Nanobody design against a bacterial plasmid stabilization protein

This site on a bacterial plasmid stabilization protein mixes greasy and charged chemistry. Leucines lie among arginines, lysines and acidic residues on a helical surface beside a strand, so a nanobody must cover hydrocarbon without leaving charges buried and unpaired. All structures and outcomes here were computed, not measured, and real binding may differ.

Target: MSFTLLLERQAEKELRSLPRQILKRIDKRLLALAKDPWPRGSAKLKGKESEGWRIRAGDYRILYTVDSTRNEIKVYRIKHRREAYR

Starting nanobody: QVQLVESGGGLVQPGGSLRLSCAASGFDFDFDRMNWVRQPPGKGLEWVSGITGFTDYKTYADSVEGRFTIIRDNDKKMVYLQMTSLKTEDTAVYYCAKDRYTTYGDRPPPNALDSEGQGTQVTVSS

Mutated residues belong to the nanobody, and the partners they touch belong to the target. Each design was built from and compared with the best so far, called the working design.

The first design combined D32Y and R33A. Asp32 had formed a salt bridge with target Arg16, while Arg33 had no steady partner. It scored below the starting nanobody and could not be placed reliably on the target. Losing the charge pair may have mattered, but the mutations were not separated.

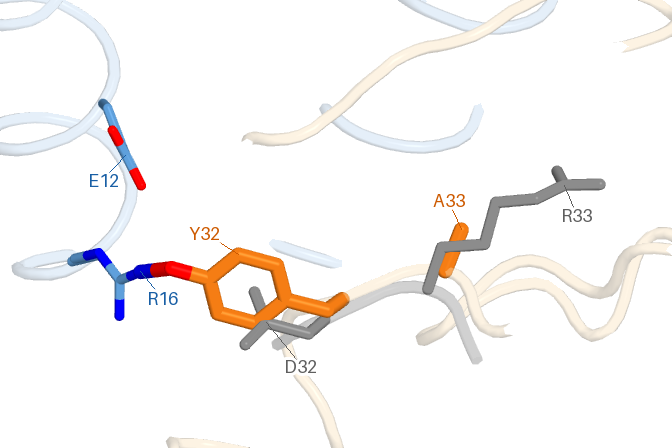
D32Y and R33A near target Glu12 and Arg16, with old side chains gray, new ones orange and target residues blue. Each close-up shows one of several predicted models, with close polar atoms joined by dashes; only those that persist from model to model count as bonds in the text.

F31K, T102Y and D106W came next. Phe31 had rested against Leu15, Arg16 and Leu23, Thr102 had hydrogen-bonded to Glu12 and the Leu7 backbone, and Asp106 had grazed Lys35. The set was expected to hurt. Its binding geometry was uncertain, though a lysine among leucines was one plausible cost.

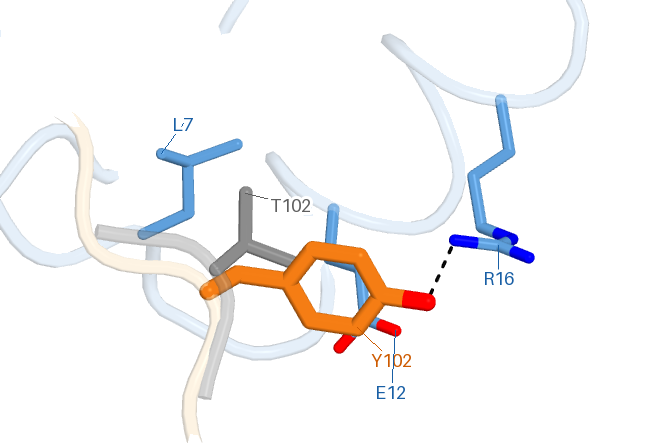
T102Y beside target Leu7, Glu12 and Arg16.

F54W and T103F enlarged Phe54, which lay against Arg20, Leu23 and Lys24, and Thr103, which touched Leu6. The result was about level with the working design, which stayed. Trp54 kept Arg20 and Leu23, Phe103 only brushed the strand, and nanobody Asp30 lost its salt bridge to Arg20. Extra bulk apparently bought nothing.

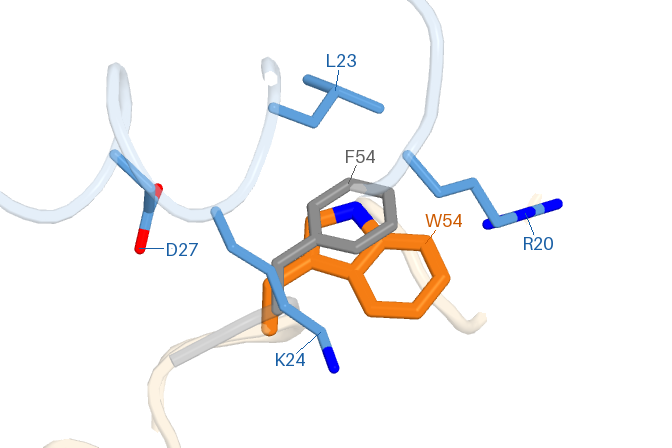
F54W with target Arg20, Leu23, Lys24 and Asp27.

F31I, Y57M and Y104N replaced three aromatics. Phe31 had covered the patch around Leu15, and Tyr57 had touched Leu31 and hydrogen-bonded to Lys35. Tyr104 had nestled among Leu5, Leu7, Leu30 and Leu31, bonding to Asp27 and the Leu5 backbone. The design scored far below the working design. No dependable complex emerged, perhaps because so much leucine cover was removed.

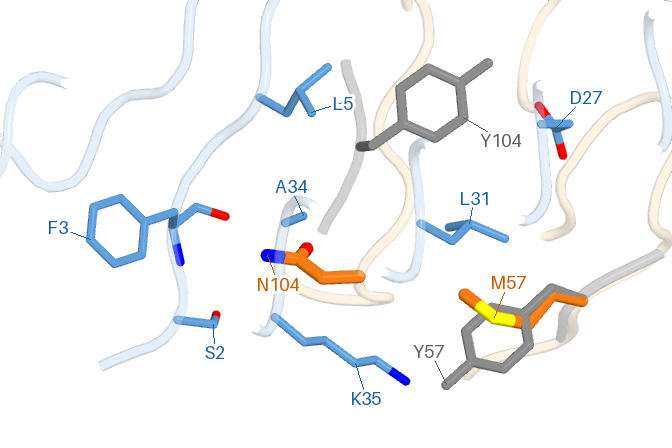
Y104N and Y57M, laid onto the earlier design's pose, near target Leu5, Asp27, Leu31 and Lys35.

D32Y, Y57K and T103S altered the residues meeting Arg16, Leu31 with Lys35, and Leu6, respectively. Together they were expected to hurt badly. The nanobody's placement was unresolved, so repulsion between its Lys57 and target Lys35 was only a possible cause.

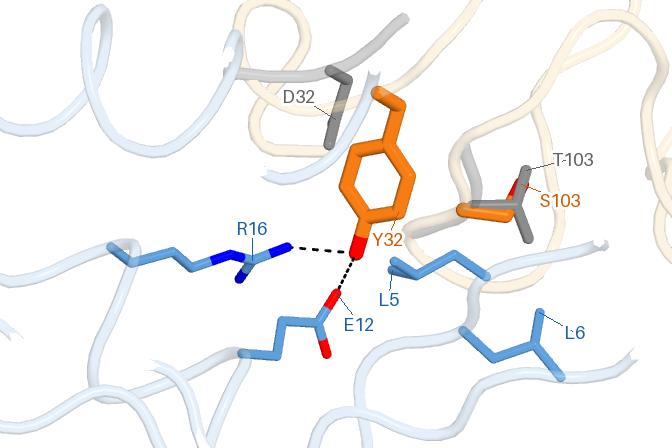
D32Y and T103S with target Leu5, Leu6, Glu12 and Arg16.

Y57L and Y104I put branched hydrocarbons in place of the tyrosines that shared Leu31 and bonded to Lys35 and Asp27. This pair fell far below the working design, without a trustworthy pose. Hydrophobicity alone seemed unable to replace the rings and their hydroxyls.

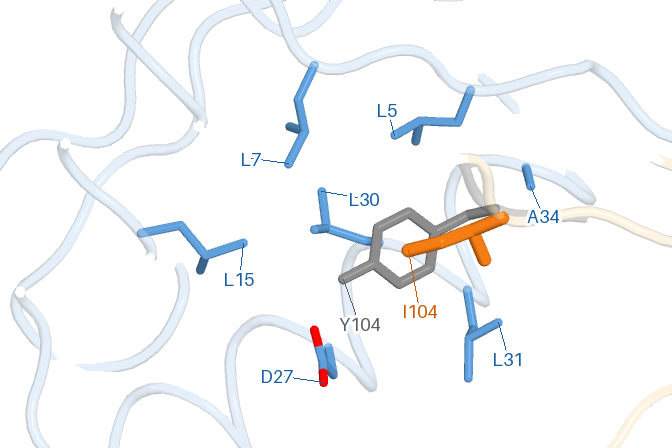
Y104I among target Leu5, Leu7, Asp27, Leu30 and Leu31.

D106W alone changed an aspartate that just reached Lys35. It was expected to hurt, and the docking became uncertain. So faint a contact did not explain this, though the loop may lack room for tryptophan.

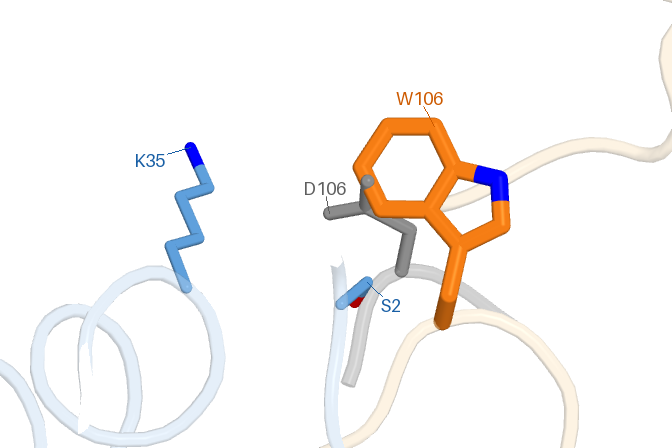
D106W near target Ser2 and Lys35.

T102I replaced the threonine that leaned on Leu7 and hydrogen-bonded to Glu12. It scored above the working design and was carried forward. Ile102 kept the backbone bond to Leu7 and packed against Leu7, Glu12 and Leu15, while nanobody Thr55 gained a backbone hydrogen bond to Asp27. Wider nonpolar contact probably outweighed the lost hydroxyl.

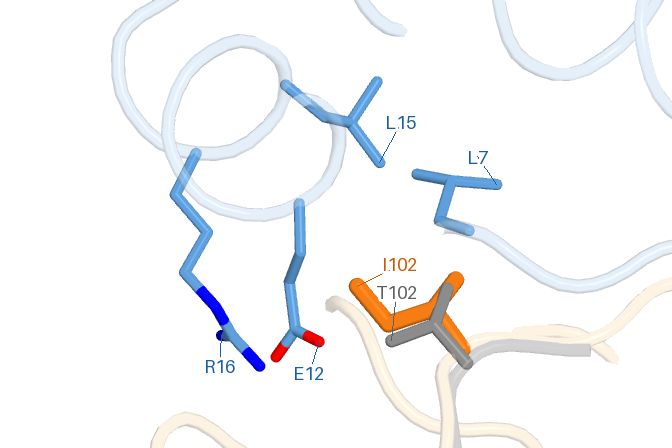
T102I with target Leu7, Glu12, Leu15 and Arg16.

D32Y, T55S and D106P followed. Asp32 by now only grazed Arg16, Thr55 bonded to Asp27 and touched Lys28, and Asp106 skimmed Ser2 and Lys35. The trio was expected to help and entered the working design. Tyr32 hydrogen-bonded to Arg16, Ser55 kept the threonine's contacts, and Pro106 settled against Ser2, although Ile102 lost its backbone bond and nanobody Pro109 left Thr4. The new bond or a stiffer loop may have contributed, but neither was isolated.

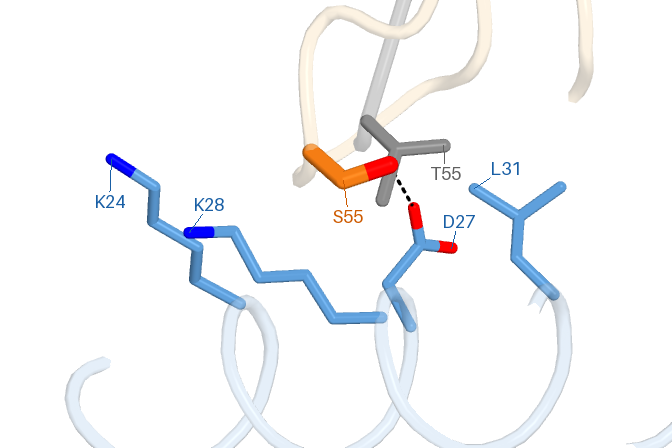
T55S beside target Lys24, Asp27, Lys28 and Leu31.

Y57K exchanged a ring resting on Leu31 for a positive side chain. The design scored below the working design. Lys57 still reached Leu31 but sat close to target Lys35, and that repulsion likely outweighed contacts gained by nanobody Tyr101 and Ile102.

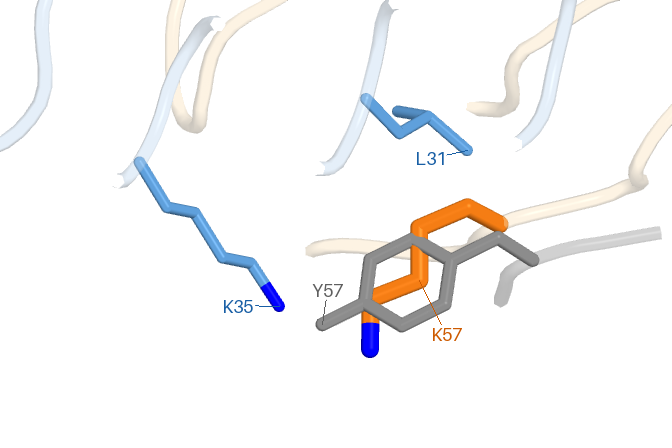
Y57K with target Leu31 and Lys35.

F54M, S55Y and Y104I changed three residues around target Asp27, which also touched Leu23, Lys28 and the leucines around Leu30, respectively. They were expected to hurt severely. No reliable structure was obtained, but this second setback involving Y104I fitted a need for the tyrosine.

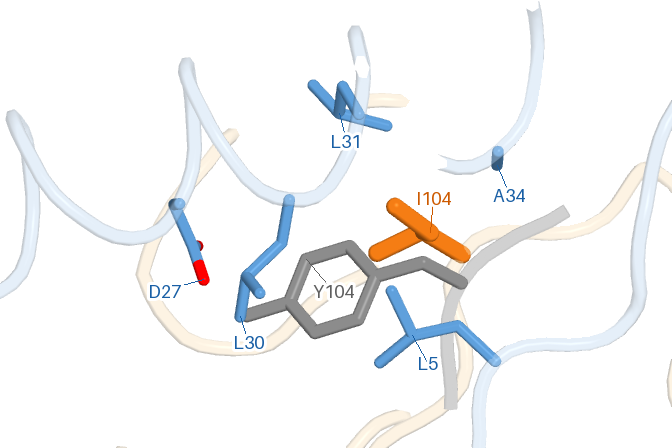
Y104I near target Leu5, Asp27, Leu30, Leu31 and Ala34.

The next design carried F54L, S55T and G105P. Phe54 had met Leu23 and Asp27, Ser55 had bonded to Asp27, and Gly105 had brushed Phe3 and Ala34. It scored far below the working design, yet its contacts hardly changed and offered no explanation. Proline may have strained a backbone shape open to glycine.

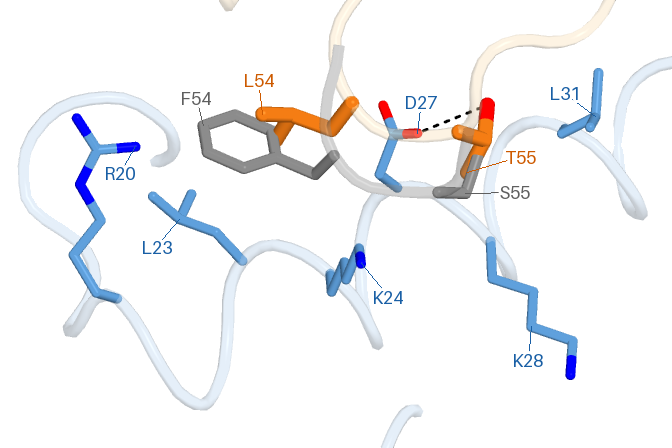
S55T and F54L along target Leu23, Lys24, Asp27 and Lys28.

Y101K and N111S altered two residues without steady target partners. The pair scored above the working design and was kept. Neither new residue made a lasting contact, while Phe54 gained a backbone hydrogen bond to Asp27 and Pro106 eased away from Ser2. Any benefit was presumably indirect, perhaps through loop shape.

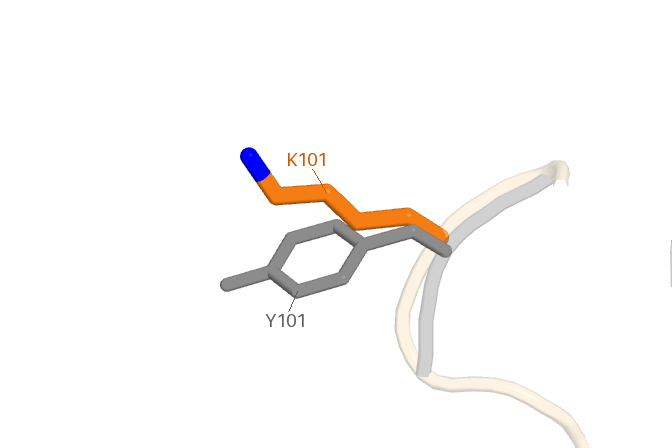
Y101K, with no target residue close enough to draw.

I102T and P106D restored two starting residues. Ile102 had lain against Leu7, Glu12 and Leu15, whereas Pro106 only skimmed Ser2, Phe3 and Thr4. The reversal was expected to hurt greatly. Thr102 bonded to Glu12 again but lost Leu15, and Asp106 bonded to Ser2. These hydrogen bonds apparently could not make up for lost packing or loop rigidity.

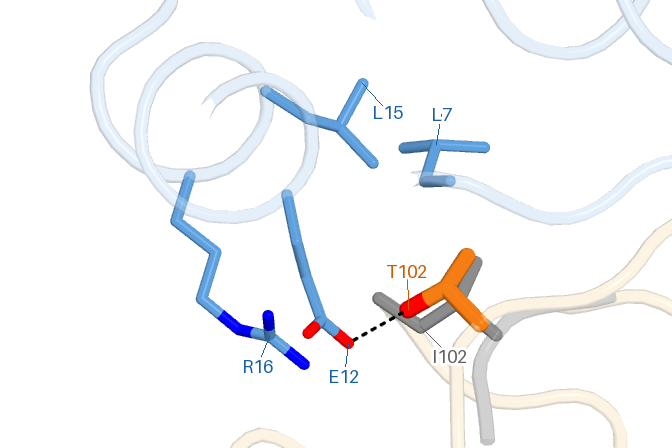
I102T beside target Leu7, Glu12, Leu15 and Arg16.

G105S and A112S changed the glycine lightly touching Phe3 and Ala34 and an alanine with no steady partner. The result fell below the working design. Ser105 grazed Phe3 and Thr4, and Ser112 made no lasting contact. Nanobody Thr52 gained a bond to Asp27 and Pro106 met Ser2, but Phe54 lost its backbone bond, suggesting a shifted fit.

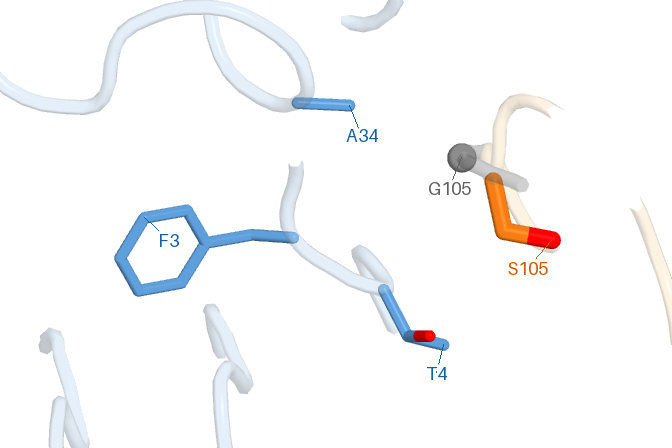
G105S near target Phe3, Thr4 and Ala34.

D30W, I102E and G105N replaced the salt-bridge partner of Arg20, the isoleucine against Leu7, Glu12 and Leu15, and the same glycine. This design scored far below the working design. Trp30 reached Leu23, which nanobody Phe31 lost, while Glu102 and Asn105 merely brushed the strand. Removing a charge pair and bringing an acid toward target Glu12 were both plausible costs.

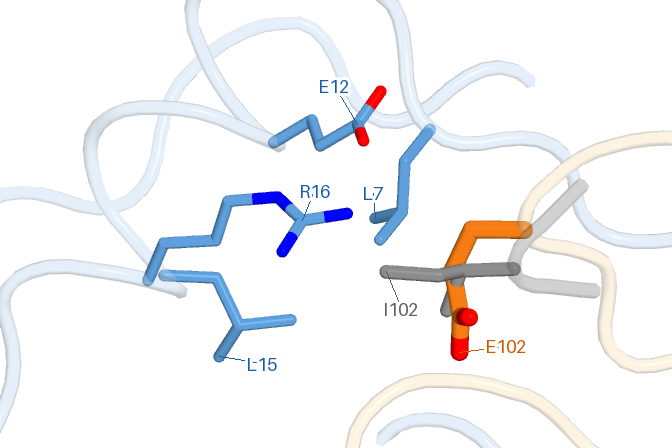
I102E with target Leu7, Glu12, Leu15 and Arg16.

G105S was then made alone, at the glycine next to Phe3 and Ala34. It was expected to hurt. Ser105 made only glancing contact with Phe3 and Thr4, so the cause was more likely backbone geometry, since glycine allows turns that other residues resist.

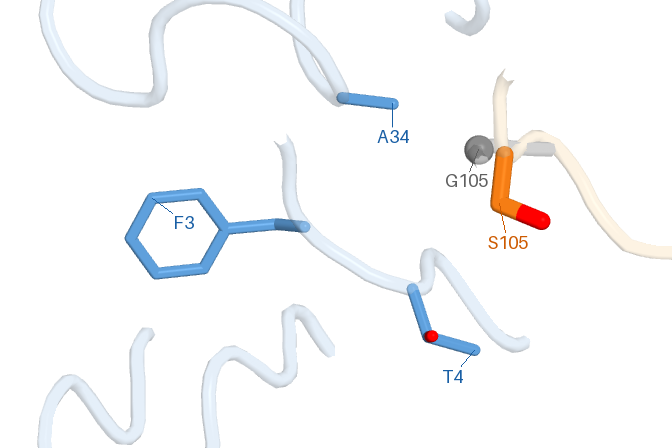
G105S beside target Phe3, Thr4 and Ala34.

T52L, S55T and P106D came together. Thr52 had scarcely reached Asp27 and Leu31, Ser55 had bonded to Asp27, and Pro106 had skimmed the target's N-terminal residues. The design scored below the working design. Leu52 packed against Leu31 and Asp106 made only faint contacts, while Thr55 lacked the hydrogen bonds to Asp27. Threonine had made those bonds before, so the nearby leucine may have displaced it.

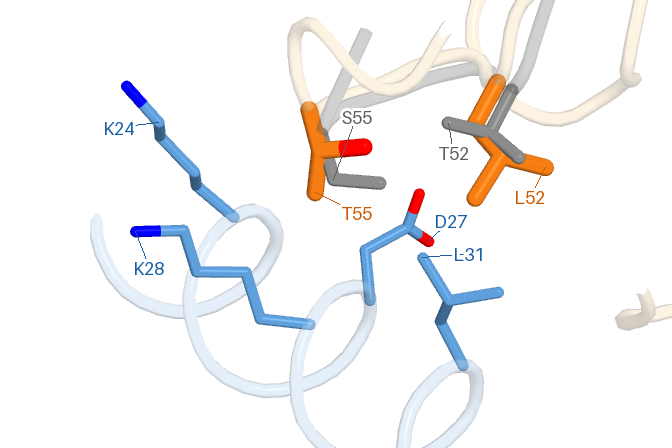
S55T and T52L with target Lys24, Asp27, Lys28 and Leu31.

F54Y and Y104H swapped the ring on Leu23 and Asp27 and the ring among Leu5, Asp27, Leu30 and Leu31. The pair was expected to hurt badly. Tyr54 added Lys24, and His104 kept the hydrogen bonds but no longer packed against Asp27 or Leu31. Nanobody Asp30 also lost its salt bridge. The smaller histidine may have covered the leucines poorly, though F54Y could share the blame.

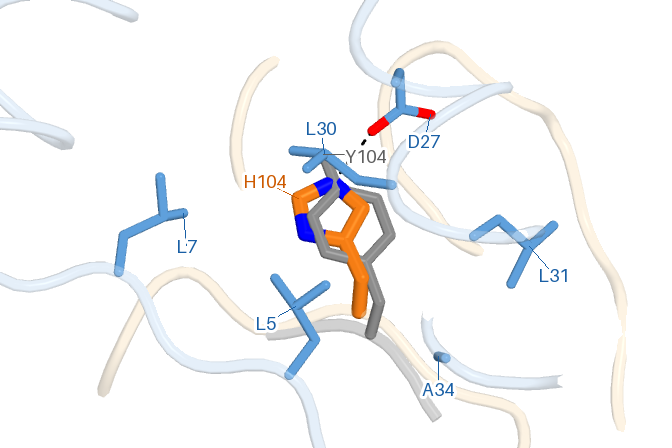
Y104H among target Leu5, Asp27, Leu30 and Leu31.

The best design overall carried D32Y, T55S, Y101K, T102I, D106P and N111S. It scored far above the start, with a confidently predicted interface.

Final nanobody: QVQLVESGGGLVQPGGSLRLSCAASGFDFDFYRMNWVRQPPGKGLEWVSGITGFSDYKTYADSVEGRFTIIRDNDKKMVYLQMTSLKTEDTAVYYCAKDRKITYGPRPPPSALDSEGQGTQVTVSS

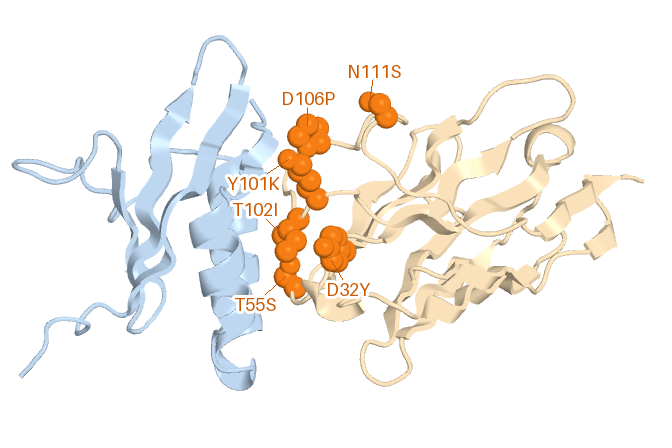
The final complex, with the target pale blue, the nanobody pale orange and side chains that differ from the start as orange spheres.

The predictions favored a binder that covered the target's leucines while pairing with the charges around them. Nanobody Tyr104 spanned Leu5, Leu30 and Leu31 and bonded to Asp27 and the strand backbone, Tyr57 met Leu31 and Lys35, and Phe31 and Phe54 shared Leu23. Position 102 preferred a branched hydrocarbon against Leu7 and Leu15. On the polar side, nanobody Asp28 and Asp30 paired with Arg16 and Arg20, Tyr32 bonded to Arg16, and a small hydroxyl residue at 55 engaged Asp27.

The predictions also favored glycine at 105 and, on evidence from combined mutations only, proline at 106 and Lys101 with Ser111. They disfavored lysine at 57 beside target Lys35, tryptophan at 106, and every combination that replaced nanobody Phe31 or Tyr104.